The target is a bacterial DUF882 domain-containing protein, possibly just one domain of it. The binding site lies near its N-terminus, on a helix and neighboring loops. The binder is a 114-residue nanobody (VHH), numbered sequentially along the chain rather than by an antibody scheme.

Target sequence: MPSLSPHFRLEELACRCGCGGEAQPEILANLTRVVLMLERVRLAIGHKPIRITSGYRCAKHNKAVGGRPQSLHLTGRAADIQVDDLLPSQLQAIVIKSVPEAHGIGRHARFTHLDVRGFRLIFDYS

Starting binder: QVQLVETGGGLVQPGGSLRLSCTASGFTLPILLMTWYRQAPGKQRELVAVILVINGYTNYTDSVRGRFTISRDNTKNMVYLQMNSLKPEDTAVYYCNVNGSDSWGQGTQVTVSS

Modelled complex:
Amino acid sequence: MPSLSPHFRLEELACRCGCGGEAQPEILANLTRVVLMLERVRLAIGHKPIRITSGYRCAKHNKAVGGRPQSLHLTGRAADIQVDDLLPSQLQAIVIKSVPEAHGIGRHARFTHLDVRGFRLIFDYS
Amino acid sequence: QVQLVETGGGLVQPGGSLRLSCTASGFTLPILLMTWYRQAPGKQRELVAVILVINGYTNYTDSVRGRFTISRDNTKNMVYLQMNSLKPEDTAVYYCNVNGSDSWGQGTQVTVSS
């Protein structure tokens, strides 16, 4: 799988069902915007590795995991992430303070949703 | 300031060739992806080809695969589109883009007509 950026490969953002839909040109363009944002997150957290738990989701996989029909994962504009050395709340606070390139920021107890929707929106998963 | 300048369009007969060029300047973030789009009258802008900067990986929409080749000049932030075996259906304004951004140039007109 080709690299999208210095620290992120396309494989890391691929649909977990294995369909290969992330290689579609439009999805690839959107994922490039996501990894540019994630490179900024990486800088803000002191170059710590970022684990991507979900990137692009095809329609079938999105439904199978209970994703919303209008999820930005469907178009490759979002990623759910974790950083092993940080609590999700610590990561979320850093991104909110220091990473304007992260547009939507979803606060979850076990992971952080980040996206490039075009405007700042901070929300909780409950 | 972000600037995208497309050149190389023109009028060509079916089966002919054209080479488009694009210069990208004014970006503050690293360029990771360069793309060509096209827009025919009355239609939405559609993606044609992509190239990843870091490793040169390319991909194409199905209608141009095997006929069009995207390439870049690493030293000048330039991207090219070699268009061979042109068809009337390829008639459109062609635009380049970097990083999937919302920044656009004026484009370059390609007209394929007998």
């Amino acid at each position: 799988m080709p690299s999208l950026s210095p620290h992120f490969r396309l494989e890391e953002l691929a649909c977990r069902c294995g369909c290969g839909g992330e290689a579609q040109p439009e999805i690839l363009a959107n994922l490039t915007r996501v990894v540019l944002m994630l490179e900024r997150v990486r800088l803000a957290i002191g170059h710590k590795p970022i684990r991507i738990t979900s990137g692009y989701r095809c329609a079938k996989h999105n439904k199978a995991v209970g994703g919303r029909p209008q999820s930005l994962h469907l178009t490759g504009r979002a990623a759910d992430i974790q950083v092993d050395d940080l609590l999700p709340s610590q990561l979320q606070a850093i991104v909110i303070k220091s990473v304007p390139e992260a547009h939507g920021i979803g606060r979850h107890a076990r992971f952080t949703h980040l996206d490039v929707r075009g405007f700042r929106l901070i929300f909780d998963y409950s | 300031q972000v600037q995208l300048v497309e050149t190389g369009g023109g009028l060509v007969q079916p089966g002919g060739s054209l080479r488009l060029s694009c210069t990208a300047s004014g970006f503050t973030l690293p360029i990771l992806l360069m793309t060509w789009y096209r827009q025919a009258p009355g239609k939405q802008r559609e993606l044609v080809a992509v190239i990843l900067v870091i490793n040169g990986y390319t991909n194409y929409t199905d209608s141009v695969r095997g006929r069009f080749t995207i390439s870049r000049d690493n030293t000048k932030n330039m991207v090219y589109l070699q268009m061979n075996s042109l068809k009337p259906e390829d008639t459109a304004v062609y635009y380049c883009n970097v990083n999937g951004s919302d920044s656009w140039g004026q484009g370059t007109q390609v007209t394929v007509s007998s």

In the starting design, CDR1 and CDR3 meet the target's helix around Ala29, Thr32 and Leu36. CDR2 covers the target's N-terminal loop from Pro2 to Ser5 and, with framework residue Leu47, the start of the helix around Pro25. Every structure and binding outcome here is computed, and nothing has been measured. Each variant is built on, and compared with, the best design so far, called the working design.

## Variant 1: Leu29Ile + Leu33Asp

In the binder's CDR1, Leu29 grazes target Arg40, and Leu33 rests on target Ala29 and Thr32. With Leu29Ile + Leu33Asp, predicted affinity falls sharply, and the pair is dropped. No reliable binding pose emerges. Burying a charge against a largely nonpolar patch may be the cost, but the two substitutions cannot be separated.

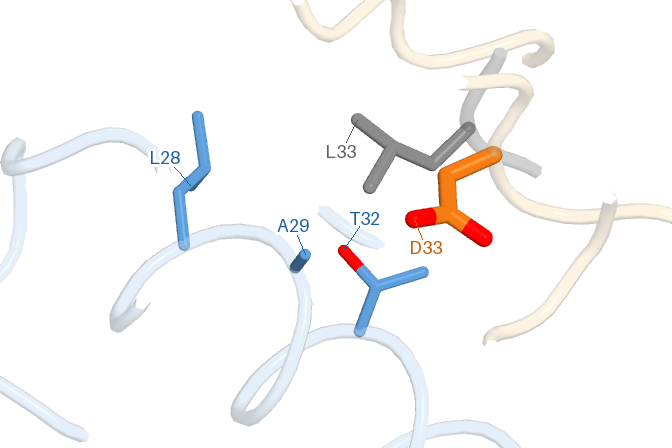
Leu33Asp beside target Leu28, Ala29 and Thr32, with the old side chain in gray, the new one in orange and target residues in blue. In every panel, a dashed line is a polar contact in that particular model; the discussion ignores those that don't recur across predictions.

## Variant 2: Leu32Gly + Val50Ala

Binder Leu32 (CDR1) lies against target Thr32 and Leu36, and Val50 (CDR2) touches target Pro25. Introducing Leu32Gly + Val50Ala greatly decreases predicted affinity, so neither is kept. The model cannot place the binder with confidence. Both substitutions remove hydrophobic surface, which probably leaves gaps at the interface.

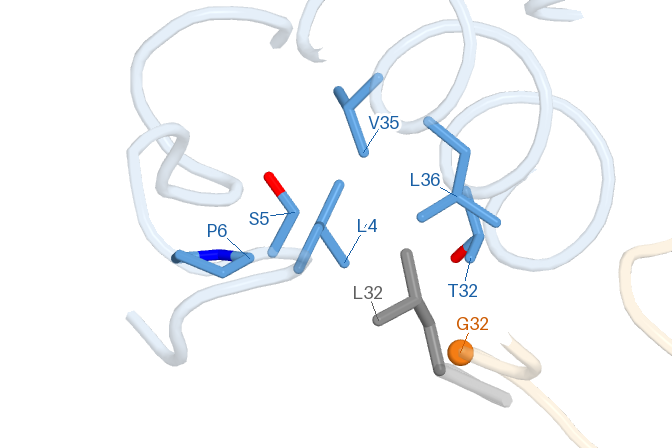
Leu32Gly with target Ser5, Thr32, Val35 and Leu36.

## Variant 3: Leu33Phe + Asn99Arg

Binder Leu33 covers target Ala29 and Thr32, while Asn99 (CDR3) contacts target Leu36. Leu33Phe + Asn99Arg appears to impair modelled binding severely and is discarded. There is no dependable pose to inspect, though both new side chains are larger and may crowd the helix.

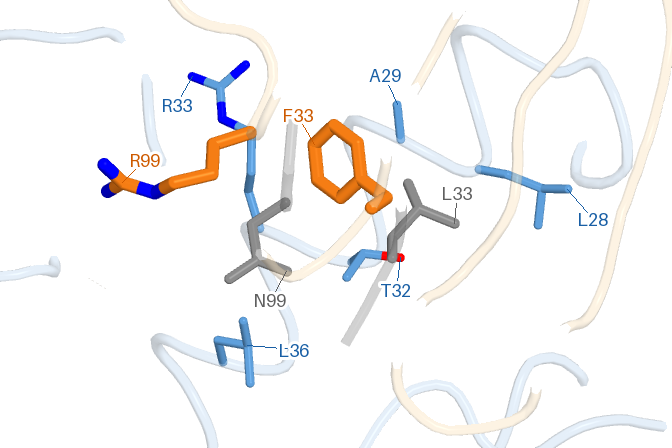
Leu33Phe + Asn99Arg with target Ala29, Thr32, Arg33 and Leu36.

## Variant 4: Val50Ala + Asn99Met

Binder Val50 sits on target Pro25, and Asn99 on target Leu36. With Val50Ala + Asn99Met, predicted affinity drops steeply, and the starting design stays in place. The pose is again uncertain. Val50Ala has now appeared in two poor pairs, which casts suspicion on it without isolating its effect.

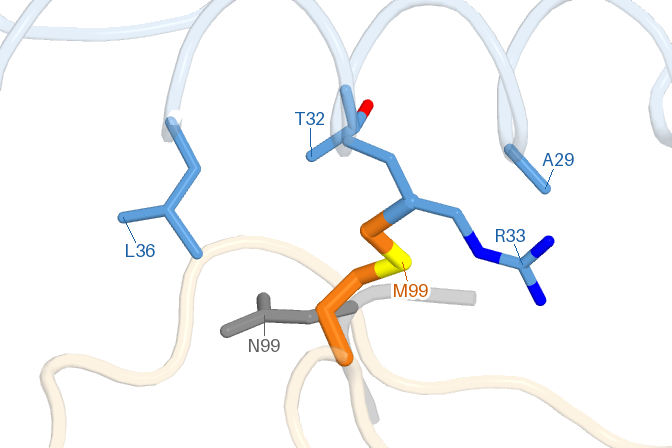
Asn99Met with target Ala29, Thr32, Arg33 and Leu36.

## Variant 5: Val50Leu

Binder Val50 touches only Pro25 on the target. Introducing Val50Leu increases predicted affinity, and this becomes the working design. Leucine keeps the Pro25 contact and also reaches target Leu28, while binder Leu29 settles against target Arg40. The longer side chain probably fills this hydrophobic patch more fully.

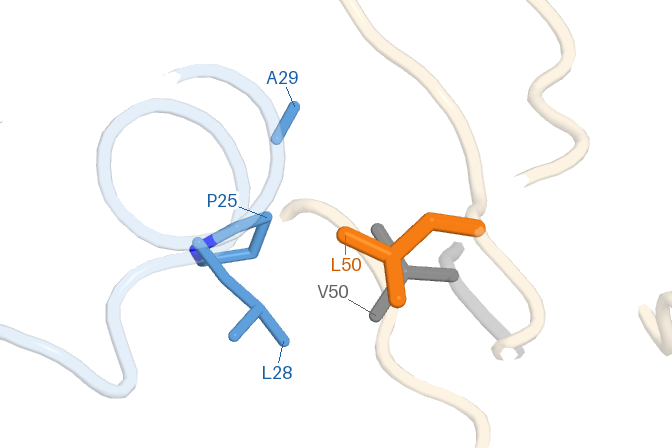
Val50Leu with target Pro25, Leu28 and Ala29.

## Variant 6: Asn55Gly + Gly100Ala

Binder Asn55 (CDR2) hydrogen-bonds to the backbone of target Ser3, and the backbone of Gly100 (CDR3) hydrogen-bonds to target Arg33. Asn55Gly + Gly100Ala appears to improve modelled binding, and both are carried forward.

Ala100 keeps the bond to Arg33, but Gly55 makes no lasting contact. Binder Leu32 also loses target Thr32, and Ile54 loses target Ser3. These contacts do not explain the gain. Glycine may ease the CDR2 turn, or alanine may steady CDR3, but neither is tested alone.

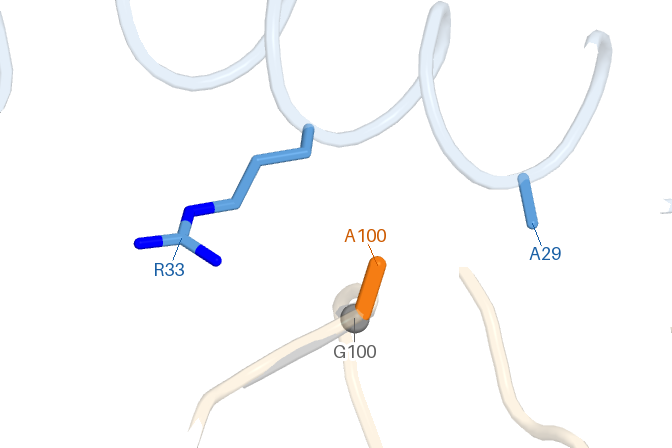
Gly100Ala with target Ala29 and Arg33.

## Variant 7: Leu29Glu

Binder Leu29 now leans on target Leu36 and Arg40. With Leu29Glu, predicted affinity rises, and the substitution joins the working design. Glu29 forms a salt bridge with target Arg33, and the backbone hydrogen bond to that arginine passes from binder Ala100 to Asn99. An acidic side chain likely suits this arginine-bearing stretch of helix better than a hydrophobic one.

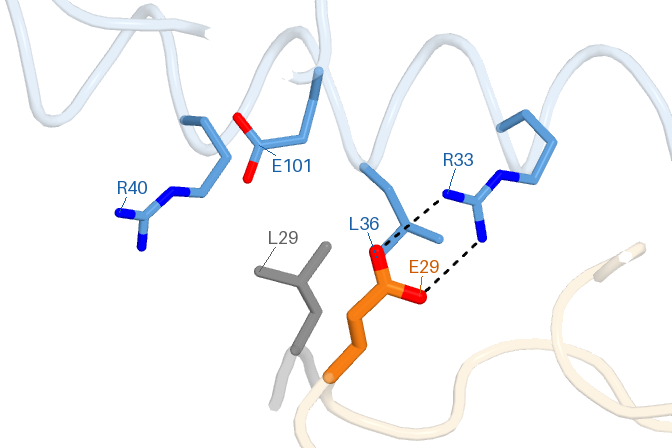
Leu29Glu with target Arg33, Leu36, Arg40 and Glu101.

## Variant 8: Leu52Ile + Asn59Val

In CDR2, binder Leu52 contacts target Pro2 and Leu4, while Asn59 touches target Pro25 and hydrogen-bonds to the backbone of Ala23. Introducing Leu52Ile + Asn59Val leaves predicted affinity about the same, and the pair is not adopted.

Both nonpolar contacts survive, but valine cannot make the hydrogen bond. Binder Glu29 gains target Leu36, while Tyr57 loses target Leu28. The bond to Ala23 seems dispensable here, unless other changes offset its loss.

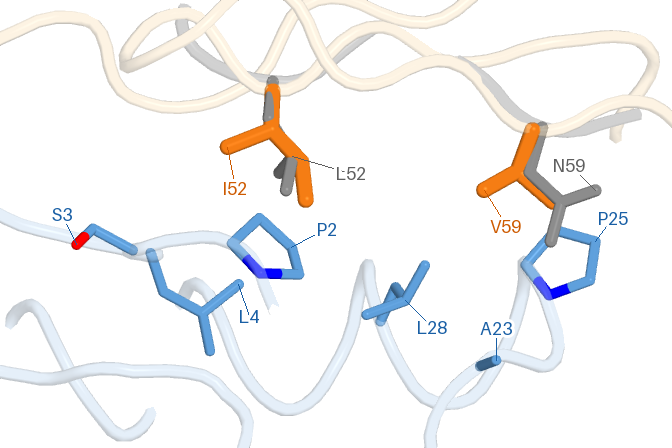
Leu52Ile + Asn59Val with target Pro2, Leu4, Ala23 and Pro25.

## Variant 9: Asn99Arg

Binder Asn99 touches target Leu36 and bonds to target Arg33 through its backbone. Asn99Arg appears to impair modelled binding greatly and is not kept. Arg99 only brushes Arg33, binder Ala100 loses that residue, and Asn59 comes away from target Pro25. A long, positive side chain near a target arginine probably displaces the binder.

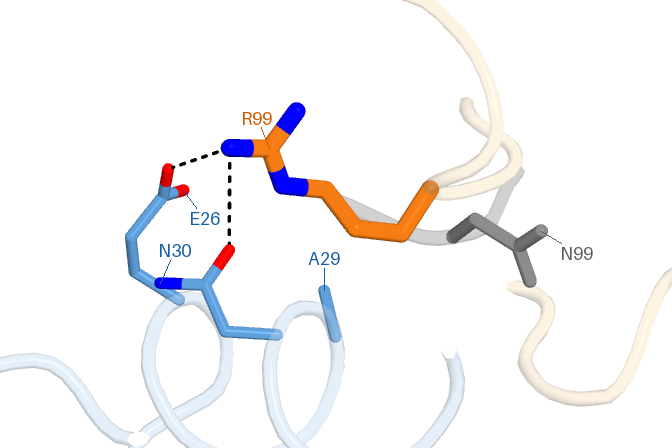
Asn99Arg, with the old binder laid onto the new pose, near target Glu26, Ala29 and Asn30.

## Variant 10: Ala100Trp

Binder Ala100 nestles against target Ala29 and Arg33. With Ala100Trp, predicted affinity falls sharply, so alanine stays.

Tryptophan keeps those contacts, adds target Asn30 and hydrogen-bonds to the backbone of Ala29. However, binder Glu29 switches its salt bridge from target Arg33 to Arg40, and Asn99 loses its bond to Arg33. Disrupting the interactions around Arg33 seems to cost more than the ring gains.

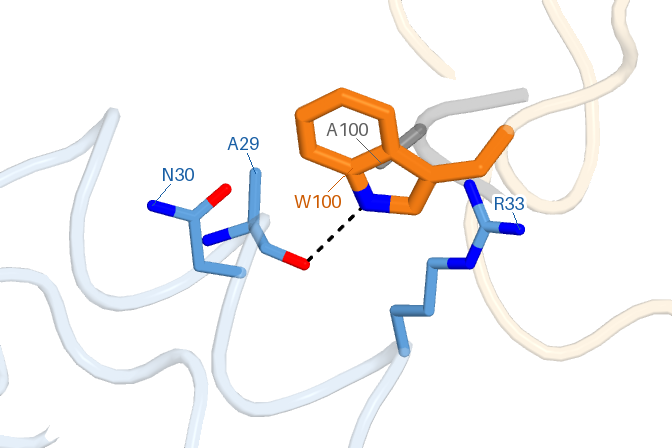
Ala100Trp with target Ala29, Asn30 and Arg33.

## Variant 11: Ile54Thr

Binder Ile54 (CDR2) lies along target Ser3, Ser5 and Pro6. Introducing Ile54Thr greatly decreases predicted affinity, and isoleucine is retained. Threonine keeps only a faint contact with Ser3. Despite its serines, this loop apparently favors broad nonpolar cover over a smaller side chain with a hydroxyl.

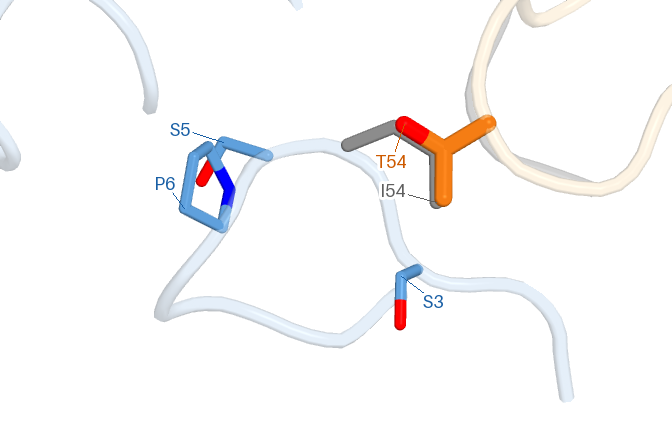
Ile54Thr with target Ser3, Ser5 and Pro6.

## Variant 12: Leu33Phe

Binder Leu33 still rests on target Ala29 and Thr32. On its own, Leu33Phe appears to weaken modelled binding severely and is set aside.

The ring adds target Leu28, and binder Glu29 gains target Leu36, but Asn59 loses its hold on both target Ala23 and Pro25. Since losing the Ala23 bond was tolerated in variant 8, the likelier problem is a wider shift as the ring wedges the binder off the start of the helix.

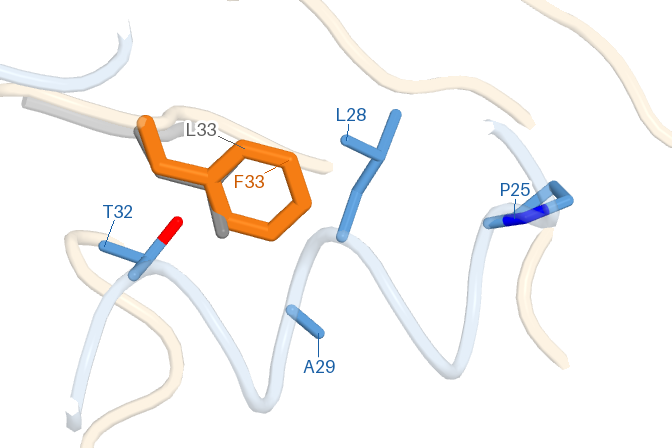
Leu33Phe with target Pro25, Leu28, Ala29 and Thr32.

## Variant 13: Leu33Tyr

Here the same binder leucine, over target Ala29 and Thr32, becomes tyrosine. With Leu33Tyr, predicted affinity drops steeply, and the working design is unchanged.

Tyr33 touches only Thr32. Binder Glu29 and Asn99 lose their bonds to target Arg33, Glu29 ends up near the like charge of target Glu101, and Asn59 leaves target Pro25. An aromatic ring again looks too bulky for this position.

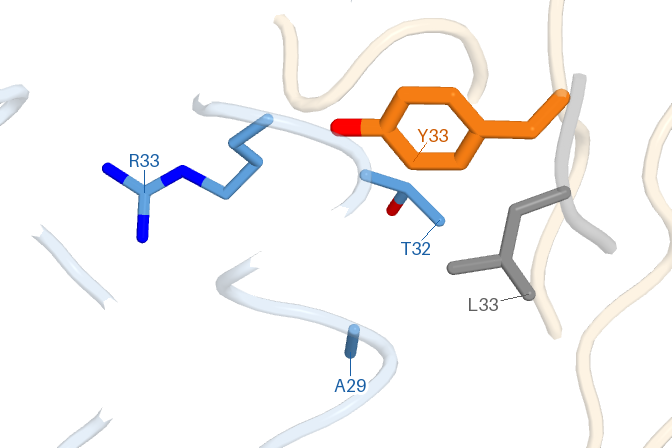
Leu33Tyr with target Ala29, Thr32 and Arg33.

## Variant 14: Ala100Tyr

Binder Ala100 contacts target Ala29 and Arg33. Introducing Ala100Tyr greatly decreases predicted affinity, so it is dropped. Tyrosine touches the same residues, but binder Glu29 and Asn99 both lose their bonds to Arg33. As with tryptophan, the ring probably keeps the arginine from its partners.

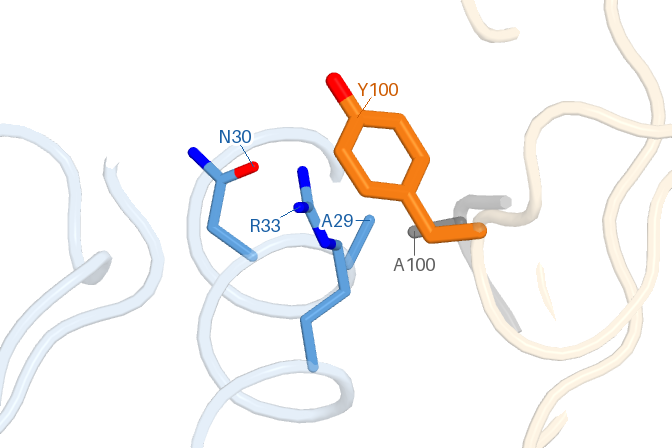
Ala100Tyr with target Ala29, Asn30 and Arg33.

## Variant 15: Leu33Thr + Ala100Leu

Binder Leu33 and Ala100 both touch target Ala29, with Leu33 also meeting Thr32 and Ala100 meeting Arg33. Leu33Thr + Ala100Leu appears to have little effect on modelled binding and is not carried forward.

Thr33 gives up Ala29 but hydrogen-bonds to target Thr32. Leu100 adds target Asn30 without breaking the bonds to Arg33. Binder Leu50 shifts from target Pro25 to Ala29, and Asn99 gains Thr32. Both positions seem to tolerate these nonaromatic side chains, although one substitution could be compensating for the other.

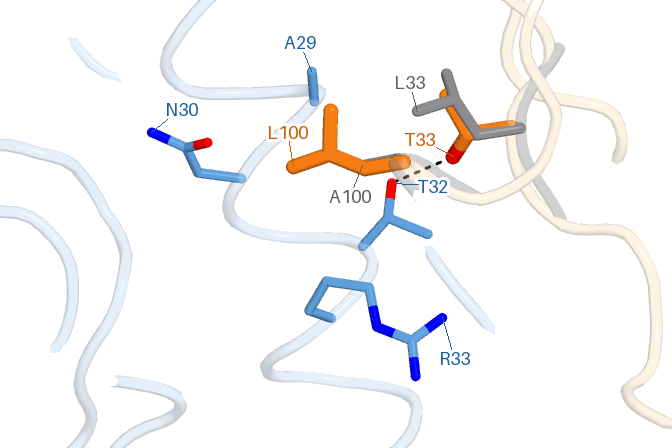
Leu33Thr + Ala100Leu with target Ala29, Asn30, Thr32 and Arg33.

## Variant 16: Met34Arg + Leu50Val

Binder Met34 (CDR1) has no persistent target contact, and Leu50 touches target Pro25 and Leu28. With Met34Arg + Leu50Val, predicted affinity rises, and this becomes the working design.

Arg34 makes no persistent contact either, the restored Val50 touches only Pro25, and binder Asn99 gains target Thr32. The contacts offer little explanation, especially as leucine outperformed valine in variant 5. Arg34 may act indirectly on the loops, or the preference at position 50 may depend on the intervening substitutions.

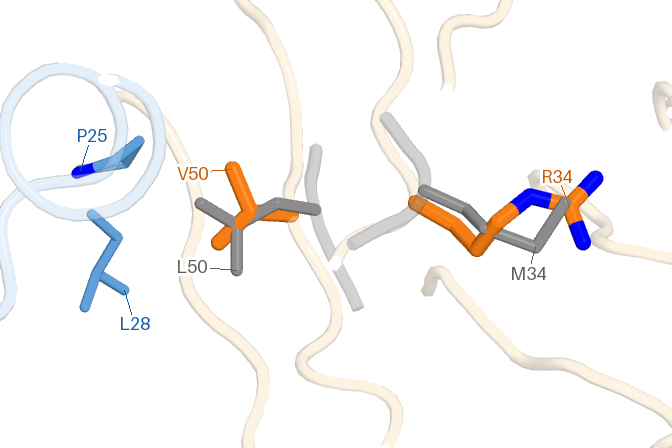
Met34Arg + Leu50Val with target Pro25 and Leu28.

## The final design

Variant 16 is the best design overall, carrying Leu29Glu + Met34Arg + Asn55Gly + Gly100Ala relative to the start. It is predicted to bind far better than the starting design, with a confidently modelled interface.

Final binder: QVQLVETGGGLVQPGGSLRLSCTASGFTEPILLRTWYRQAPGKQRELVAVILVIGGYTNYTDSVRGRFTISRDNTKNMVYLQMNSLKPEDTAVYYCNVNASDSWGQGTQVTVSS

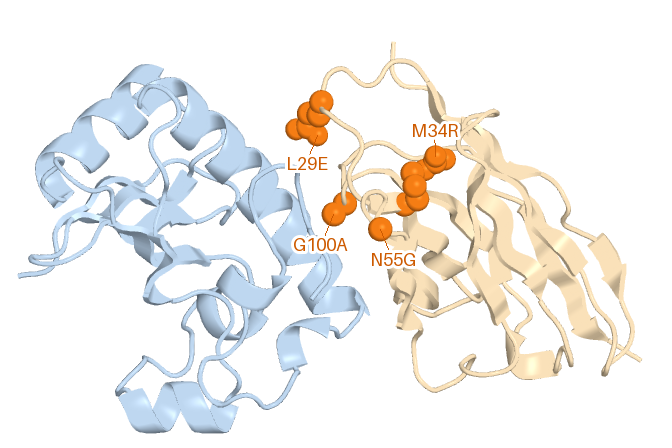
The whole final complex, with the target in pale blue, the binder in pale orange and side chains that differ from the start as orange spheres.

## What the target wants

The predictions favor a binder that engages target Arg33, with a salt bridge from binder Glu29, a backbone hydrogen bond from Asn99 and a small neighbor such as Ala100.

Along the rest of the helix they favor medium-sized aliphatic side chains: binder Leu32 at target Leu36, Leu33 over target Ala29 and Thr32, and valine or leucine at position 50 beside Leu47 on target Pro25. The target's N-terminal loop takes hydrophobic cover from binder Leu52, Tyr57 and Ile54, the last of which tolerates threonine poorly. The hydrogen bond from binder Asn59 seems less critical. Arg34 and Gly55 arrived in favorable pairs, but their own contributions are unknown.

The predictions argue against aromatic rings at binder positions 33 and 100, even when they add contacts, and against arginine at 99. Asp33, Gly32, Ala50, Met99 and Ile29 are also suspect, though each was seen only in paired substitutions.